# Designing a nanobody against an acyl-CoA thioesterase

The target, an acyl-CoA thioesterase from Bacteroidota: MNYDTFTLNITVNSTHIDDMQHVNNVVYLQWVQEVALAHWNTVNEDIRKKYNWVALRHEIDYKSQGFVGDELIAQTWVHSFEGVKSIRMVQIIRTTDNKLLAEARSTWCLLNAANNRPTKVPDEIRNSIHAEV

The starting nanobody: QVQLQESGGGLVQAGGSLRLSCAAAGRTSGIYMMGWFRQAPGKEREFVGTMALNNGSTYYADSVKGRFIISRDNAKNTVYLQMNSLKPEDTAVYYCAAGGVDRDRGEPVYYWGQGTQVTVSS

Backbone model:
Amino acid sequence: MNYDTFTLNITVNSTHIDDMQHVNNVVYLQWVQEVALAHWNTVNEDIRKKYNWVALRHEIDYKSQGFVGDELIAQTWVHSFEGVKSIRMVQIIRTTDNKLLAEARSTWCLLNAANNRPTKVPDEIRNSIHAEV
Amino acid sequence: QVQLQESGGGLVQAGGSLRLSCAAAGRTSGIYMMGWFRQAPGKEREFVGTMALNNGSTYYADSVKGRFIISRDNAKNTVYLQMNSLKPEDTAVYYCAAGGVDRDRGEPVYYWGQGTQVTVSS
């Protein structure tokens, strides 16, 4: 509940558009994964190299359409850690009208990088994604 | 939960400049943009400009582009509106806005300041 939000900026261009002239639904999943990785990459390297995350599930709701030239943010936060898993939220928002375009709930599993086995989410990870002191 | 405090409004002659400030206090997590709207007498509130807080990108209404500049301090909780080459048509109450999405509901949330009067005399 106390985990801070991380954001990325996205400018929609023609490579994101499907035949229906709006953002392809698969592209939203790409953005969901990109913002999650970018958030993880803010964690101290000494911590990050001990672990890997594997996605187990993505649930995406498409709320409104996006179009070429739209200025978006992807914002993400950890909802909770549950044993070896984290539940991560992503919202993709058009900044000019504050419109939610898509919302995702992802389940990630933490692996020990040395042996690739699931491991309980340690305090060093929990503390790394709160806020800067 | 977020409080916005504007300052810097006043009376200025056409062609002059004015700088508005907006400070955000309270729970600011989940706010991804801050910006400015204005409302002239008898008109609807209109968009002026906004800044994405994570990278400083700005967007402006066509009517102010090239004359108004949004900036922020290093603390990232205060934004400014530098208004140059002011015209009588810029006369309005200027409102600071901060925007985000309610994380639990997925719905847009706007926080508004009380407004500050800008009057441009000919």

The site spans target strands carrying Asn9, Ile73, Trp77 and Ile93, along with the N-terminus and a loop around Thr95. The binder reaches it with all three variable loops, CDR1 to CDR3. Numbering is sequential along each chain, with no antibody scheme.

All structures and outcomes here are computed, and none has been checked by experiment. Each round mutates the template, meaning the best binder so far.

## CDR3 and the target's strands

Round 1. Does R103F sacrifice binding strength?

Result: Yes, predicted strength falls. Binder Arg103 lies against target Trp77 and hydrogen-bonds to the backbone of Tyr3. Phenylalanine cannot donate that bond, which may matter, though the variant's position is too uncertain to tell.

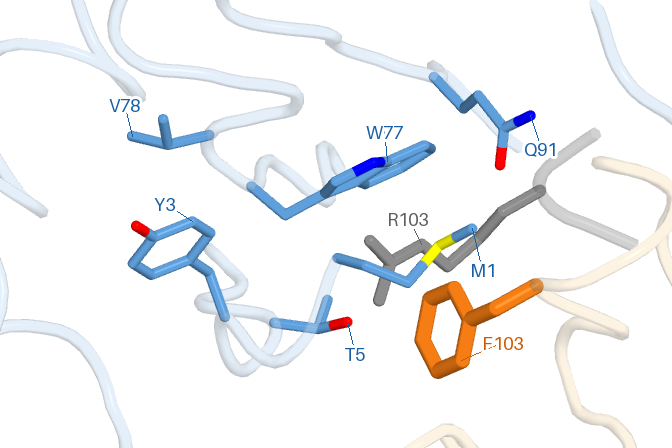
R103F (old side chain gray, new orange) is overlaid on the template's pose near target Tyr3 and Trp77 (blue). Here and below, any dashes link polar atoms that lie close in one sampled model; the discussion ignores those that don't recur across predictions.

Round 2. Does G106R weaken or strengthen binding?

Result: Neither; predicted binding is about steady. Binder Gly106 only grazes the target, whereas arginine forms a salt bridge with target Glu103 and a backbone hydrogen bond to Gln91. Contacts come and go elsewhere, perhaps cancelling the benefit. The template keeps glycine.

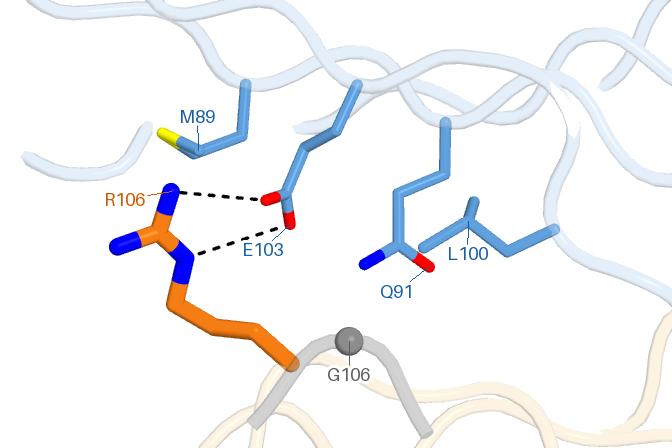
G106R is shown with target Gln91, Leu100 and Glu103.

## CDR1 and CDR2 at Thr95 and Asn9

Round 3. Which direction does binding move with M33T?

Result: Upward, in the prediction. In CDR1, Met33 hardly reaches target Thr95, while the shorter threonine settles against it. Binder Phe47, Gly106 and Pro108 gain contacts as others fade, suggesting that the nanobody reseats itself. M33T enters the template.

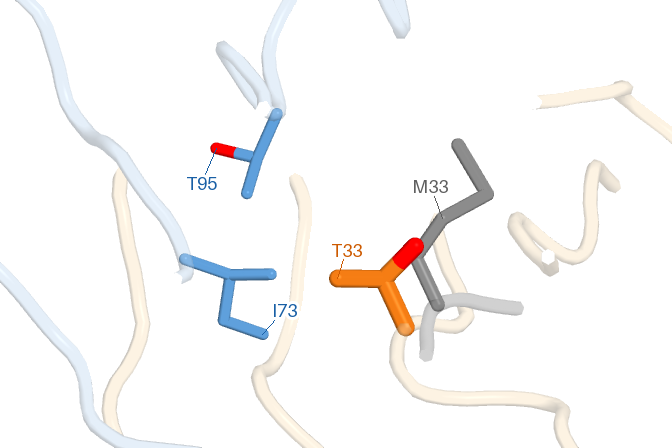
M33T is shown with target Ile73 and Thr95.

Round 4. Does N54A leave affinity intact?

Result: No, predicted affinity drops sharply. In CDR2, Asn54 hydrogen-bonds to target Thr7 and Asn9. Alanine's methyl group cannot do this, a likely reason the variant finds no reliable placement.

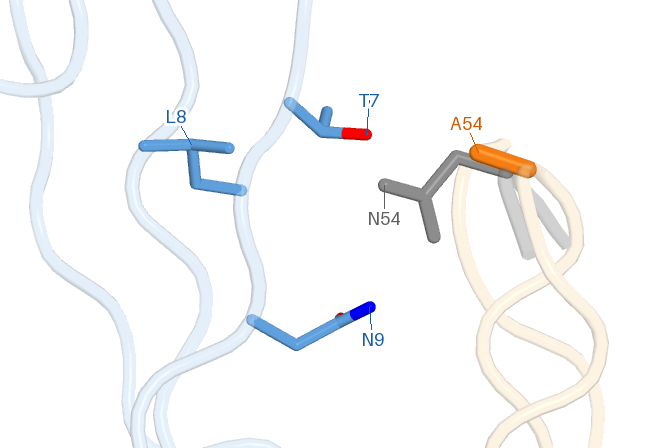
N54A is overlaid on the template's pose beside target Thr7 and Asn9.

## The target's Asn98 and its neighbours

Round 5. Does T33A+Y110L sacrifice binding strength?

Result: Yes, the predicted loss is large. Binder Thr33 rests on target Thr95, and Tyr110, in CDR3, hydrogen-bonds to the backbone of Thr95 and Asn98. Both replacements remove a hydroxyl, but the complex becomes uncertain and their effects cannot be separated.

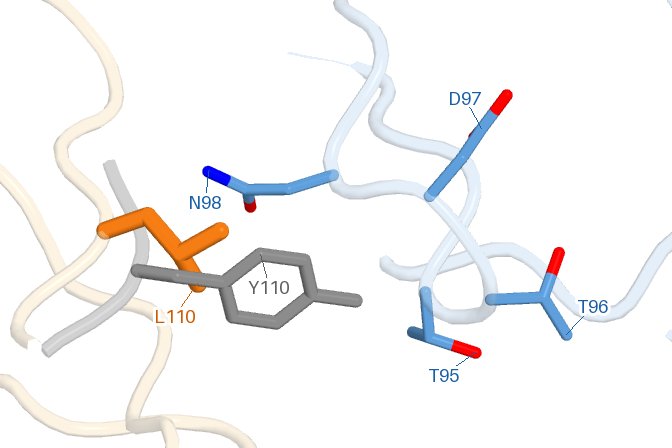
Y110L is shown with target Thr95, Asp97 and Asn98.

Round 6. Does Y110D weaken or strengthen binding?

Result: It greatly weakens predicted binding, and no convincing arrangement emerges. Binder Tyr110 lies against target Asp97 and Asn98, so aspartate may bring two negative charges together. It also cannot donate hydrogen bonds to backbone carbonyls.

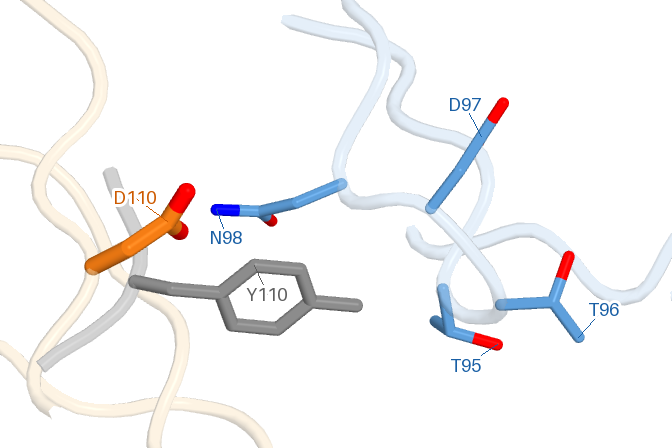
Y110D is overlaid on the template's pose near target Asp97 and Asn98.

Round 7. Which direction does binding move with V109P+Y110F?

Result: Steeply downward in the prediction, with the pose left in doubt. Binder Val109 hydrogen-bonds to target Asn98 through its backbone. Proline lacks a backbone NH, and phenylalanine lacks Tyr110's hydroxyl, so either could break a link to this loop.

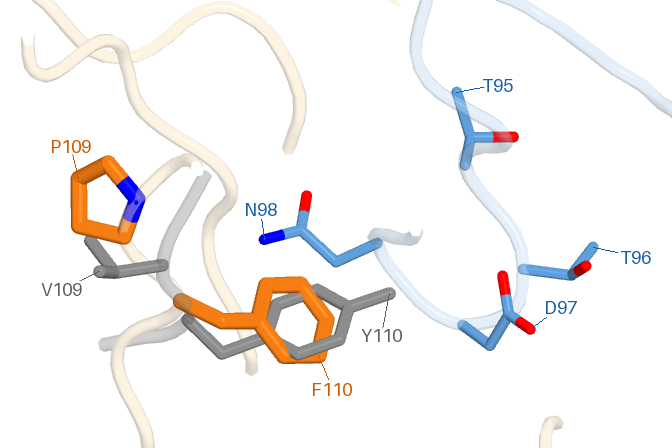
V109P+Y110F is shown with target Thr95, Asp97 and Asn98.

Round 8. Does G106L+P108A leave affinity intact?

Result: No, computed affinity falls heavily, and the placement is unreliable. Binder Gly106 makes a backbone hydrogen bond to target Gln91, while Pro108 nestles against Ile93, Asn98 and Leu100. Position 106 tolerated arginine earlier, which casts suspicion on losing the rigid proline ring, but neither mutation is tested alone.

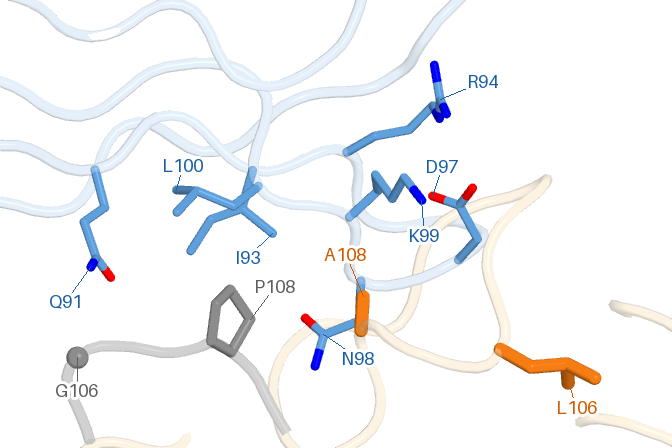
G106L+P108A is overlaid on the template's pose near target Gln91, Ile93, Asn98 and Leu100.

## CDR2 beside Thr95 and Thr96

Round 9. Does Y59L sacrifice binding strength?

Result: Yes, a great deal is predicted to be lost. Binder Tyr59 covers target Glu71 and Thr96. Leucine is shorter and wholly nonpolar, and probably suits this polar patch less well, although its pose is unresolved.

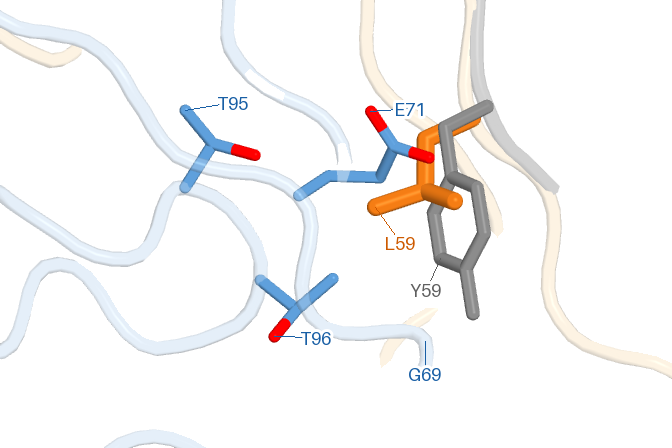
Y59L is overlaid on the template's pose beside target Glu71 and Thr96.

Round 10. Does T50S weaken or strengthen binding?

Result: It severely weakens modelled binding and leaves no trustworthy complex. Binder Thr50 only brushes target Thr95, and serine removes just a methyl group. The contacts do not explain so large an effect.

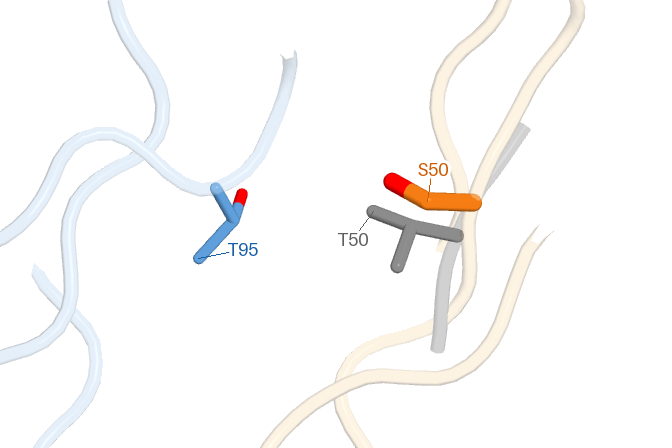
T50S is shown with target Thr95.

## CDR3 and CDR1 from Asn98 to Gln75

Round 11. Which direction does binding move with Y110S?

Result: Upward, as computed. Binder Ser110 gives up tyrosine's packing and its bond to target Thr95, but still hydrogen-bonds to Asn98. Tyrosine and serine share a hydroxyl that leucine, aspartate and phenylalanine lack, so that group may matter more than bulk. Y110S is carried forward.

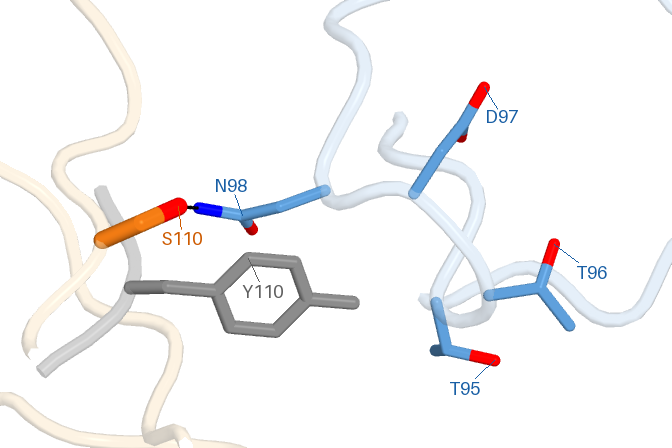
Y110S is shown with target Thr95, Asp97 and Asn98.

Round 12. Does V101T+D104E leave affinity intact?

Result: Predicted affinity actually increases. In CDR3, Thr101 keeps valine's shape and its contact with target Trp77, and adds a hydrogen bond to Gln75. Binder position 104 has no lasting contact before or after. The new bond is a plausible cause, though the pair is only tested together. Both join the template.

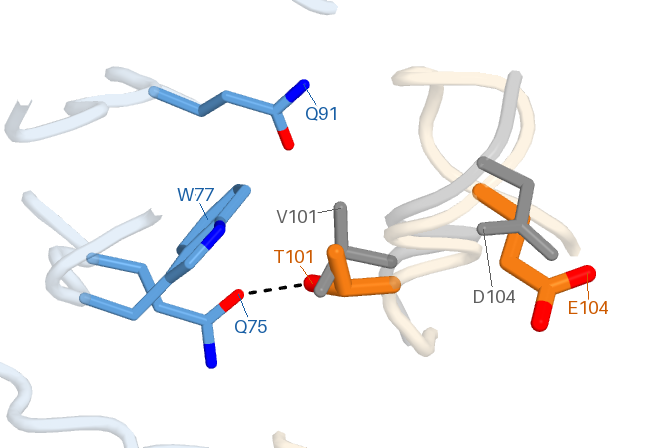
V101T+D104E is shown with target Gln75, Trp77 and Gln91.

Round 13. Does Y32F+G100Y sacrifice binding strength?

Result: No, predicted strength improves. In CDR1, Phe32 keeps tyrosine's packing against target Ile73, Gln75, Ile93 and Asn98 but drops the hydrogen bond to Asn98, which binder Thr33 now supplies. In CDR3, Gly100 skims Asn98, and Tyr100 holds no stable contact. Binder Glu107 gains a salt bridge to target Lys63, while Thr101 leaves Trp77. The benefit may lie in this wider rearrangement, and neither mutation can be credited alone. Both are kept.

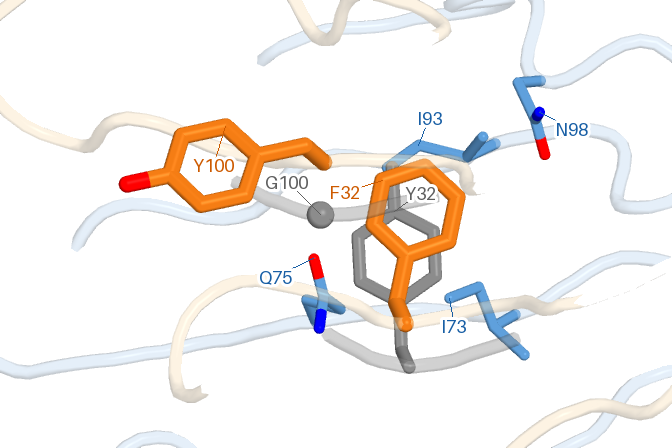
Y32F+G100Y is shown with target Ile73, Gln75, Ile93 and Asn98.

## The target's N-terminal stretch

Round 14. Does N54A weaken or strengthen binding in this updated template?

Result: It again weakens predicted binding sharply. Binder Ala54 still touches target Thr7 but loses asparagine's hydrogen bond to Asn9, pointing to that bond as an anchor.

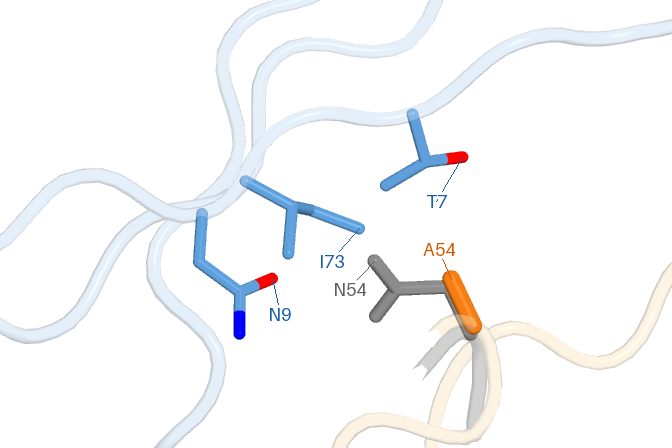
N54A is shown with target Thr7 and Asn9.

Round 15. Which direction does binding move with T101M+R103Y?

Result: Far downward, in the prediction. Binder Met101 trades the hydrogen bond to target Gln75 for packing on Trp77 and Gln91. Binder Tyr103 retains arginine's contacts with target Trp77 and Thr5, but packs against Tyr3 without bonding to its backbone. The salt bridge to target Lys63 also disappears. Extra packing seems a poor substitute for these polar links, though each mutation's share is unknown.

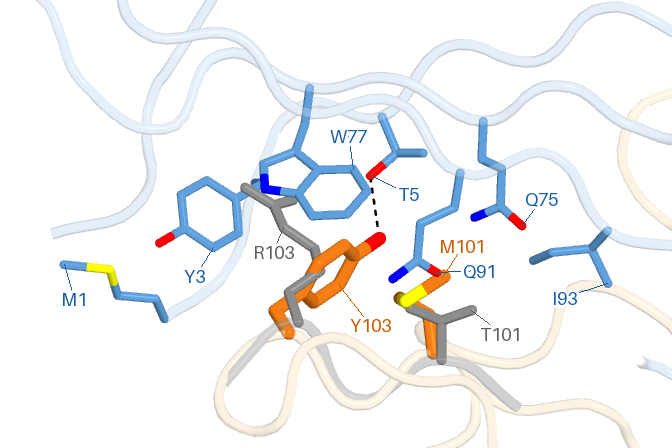
T101M+R103Y is shown with target Tyr3, Thr5, Gln75 and Trp77.

## The whole interface

The best design comes from round 13 and carries Y32F+M33T+G100Y+V101T+D104E+Y110S. Its interface is modelled with confidence, and it is predicted to bind far better than the start.

Its sequence: QVQLQESGGGLVQAGGSLRLSCAAAGRTSGIFTMGWFRQAPGKEREFVGTMALNNGSTYYADSVKGRFIISRDNAKNTVYLQMNSLKPEDTAVYYCAAGYTDRERGEPVSYWGQGTQVTVSS

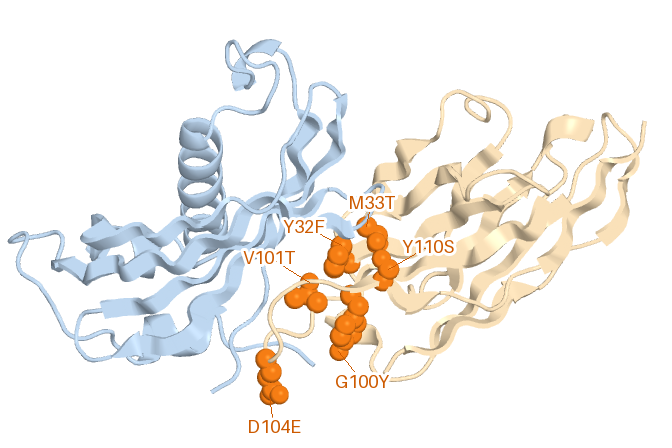
The final complex shows the target in pale blue, the binder in pale orange and the changed side chains as orange spheres.

The predictions favor a nonpolar core ringed by hydrogen bonds. On the binder, an aromatic ring at 32 and proline at 108 cover the target's Ile73, Ile93 and Leu100. Threonines at 33 and 50 fit against target Thr95, and tyrosine at 59 meets Glu71.

Around that core, the models favor asparagine at 54 for target Asn9, a small hydroxyl side chain at 110 for Asn98, and arginine at 103 for Tyr3, Thr5 and Trp77. With less direct evidence, they also favor threonine at 101 for target Gln75 and glutamate at 107 for Lys63.

They disfavor replacing these hydrogen-bonding side chains with nonpolar ones, placing a negative charge beside target Asp97, and trimming binder Thr50 or Tyr59.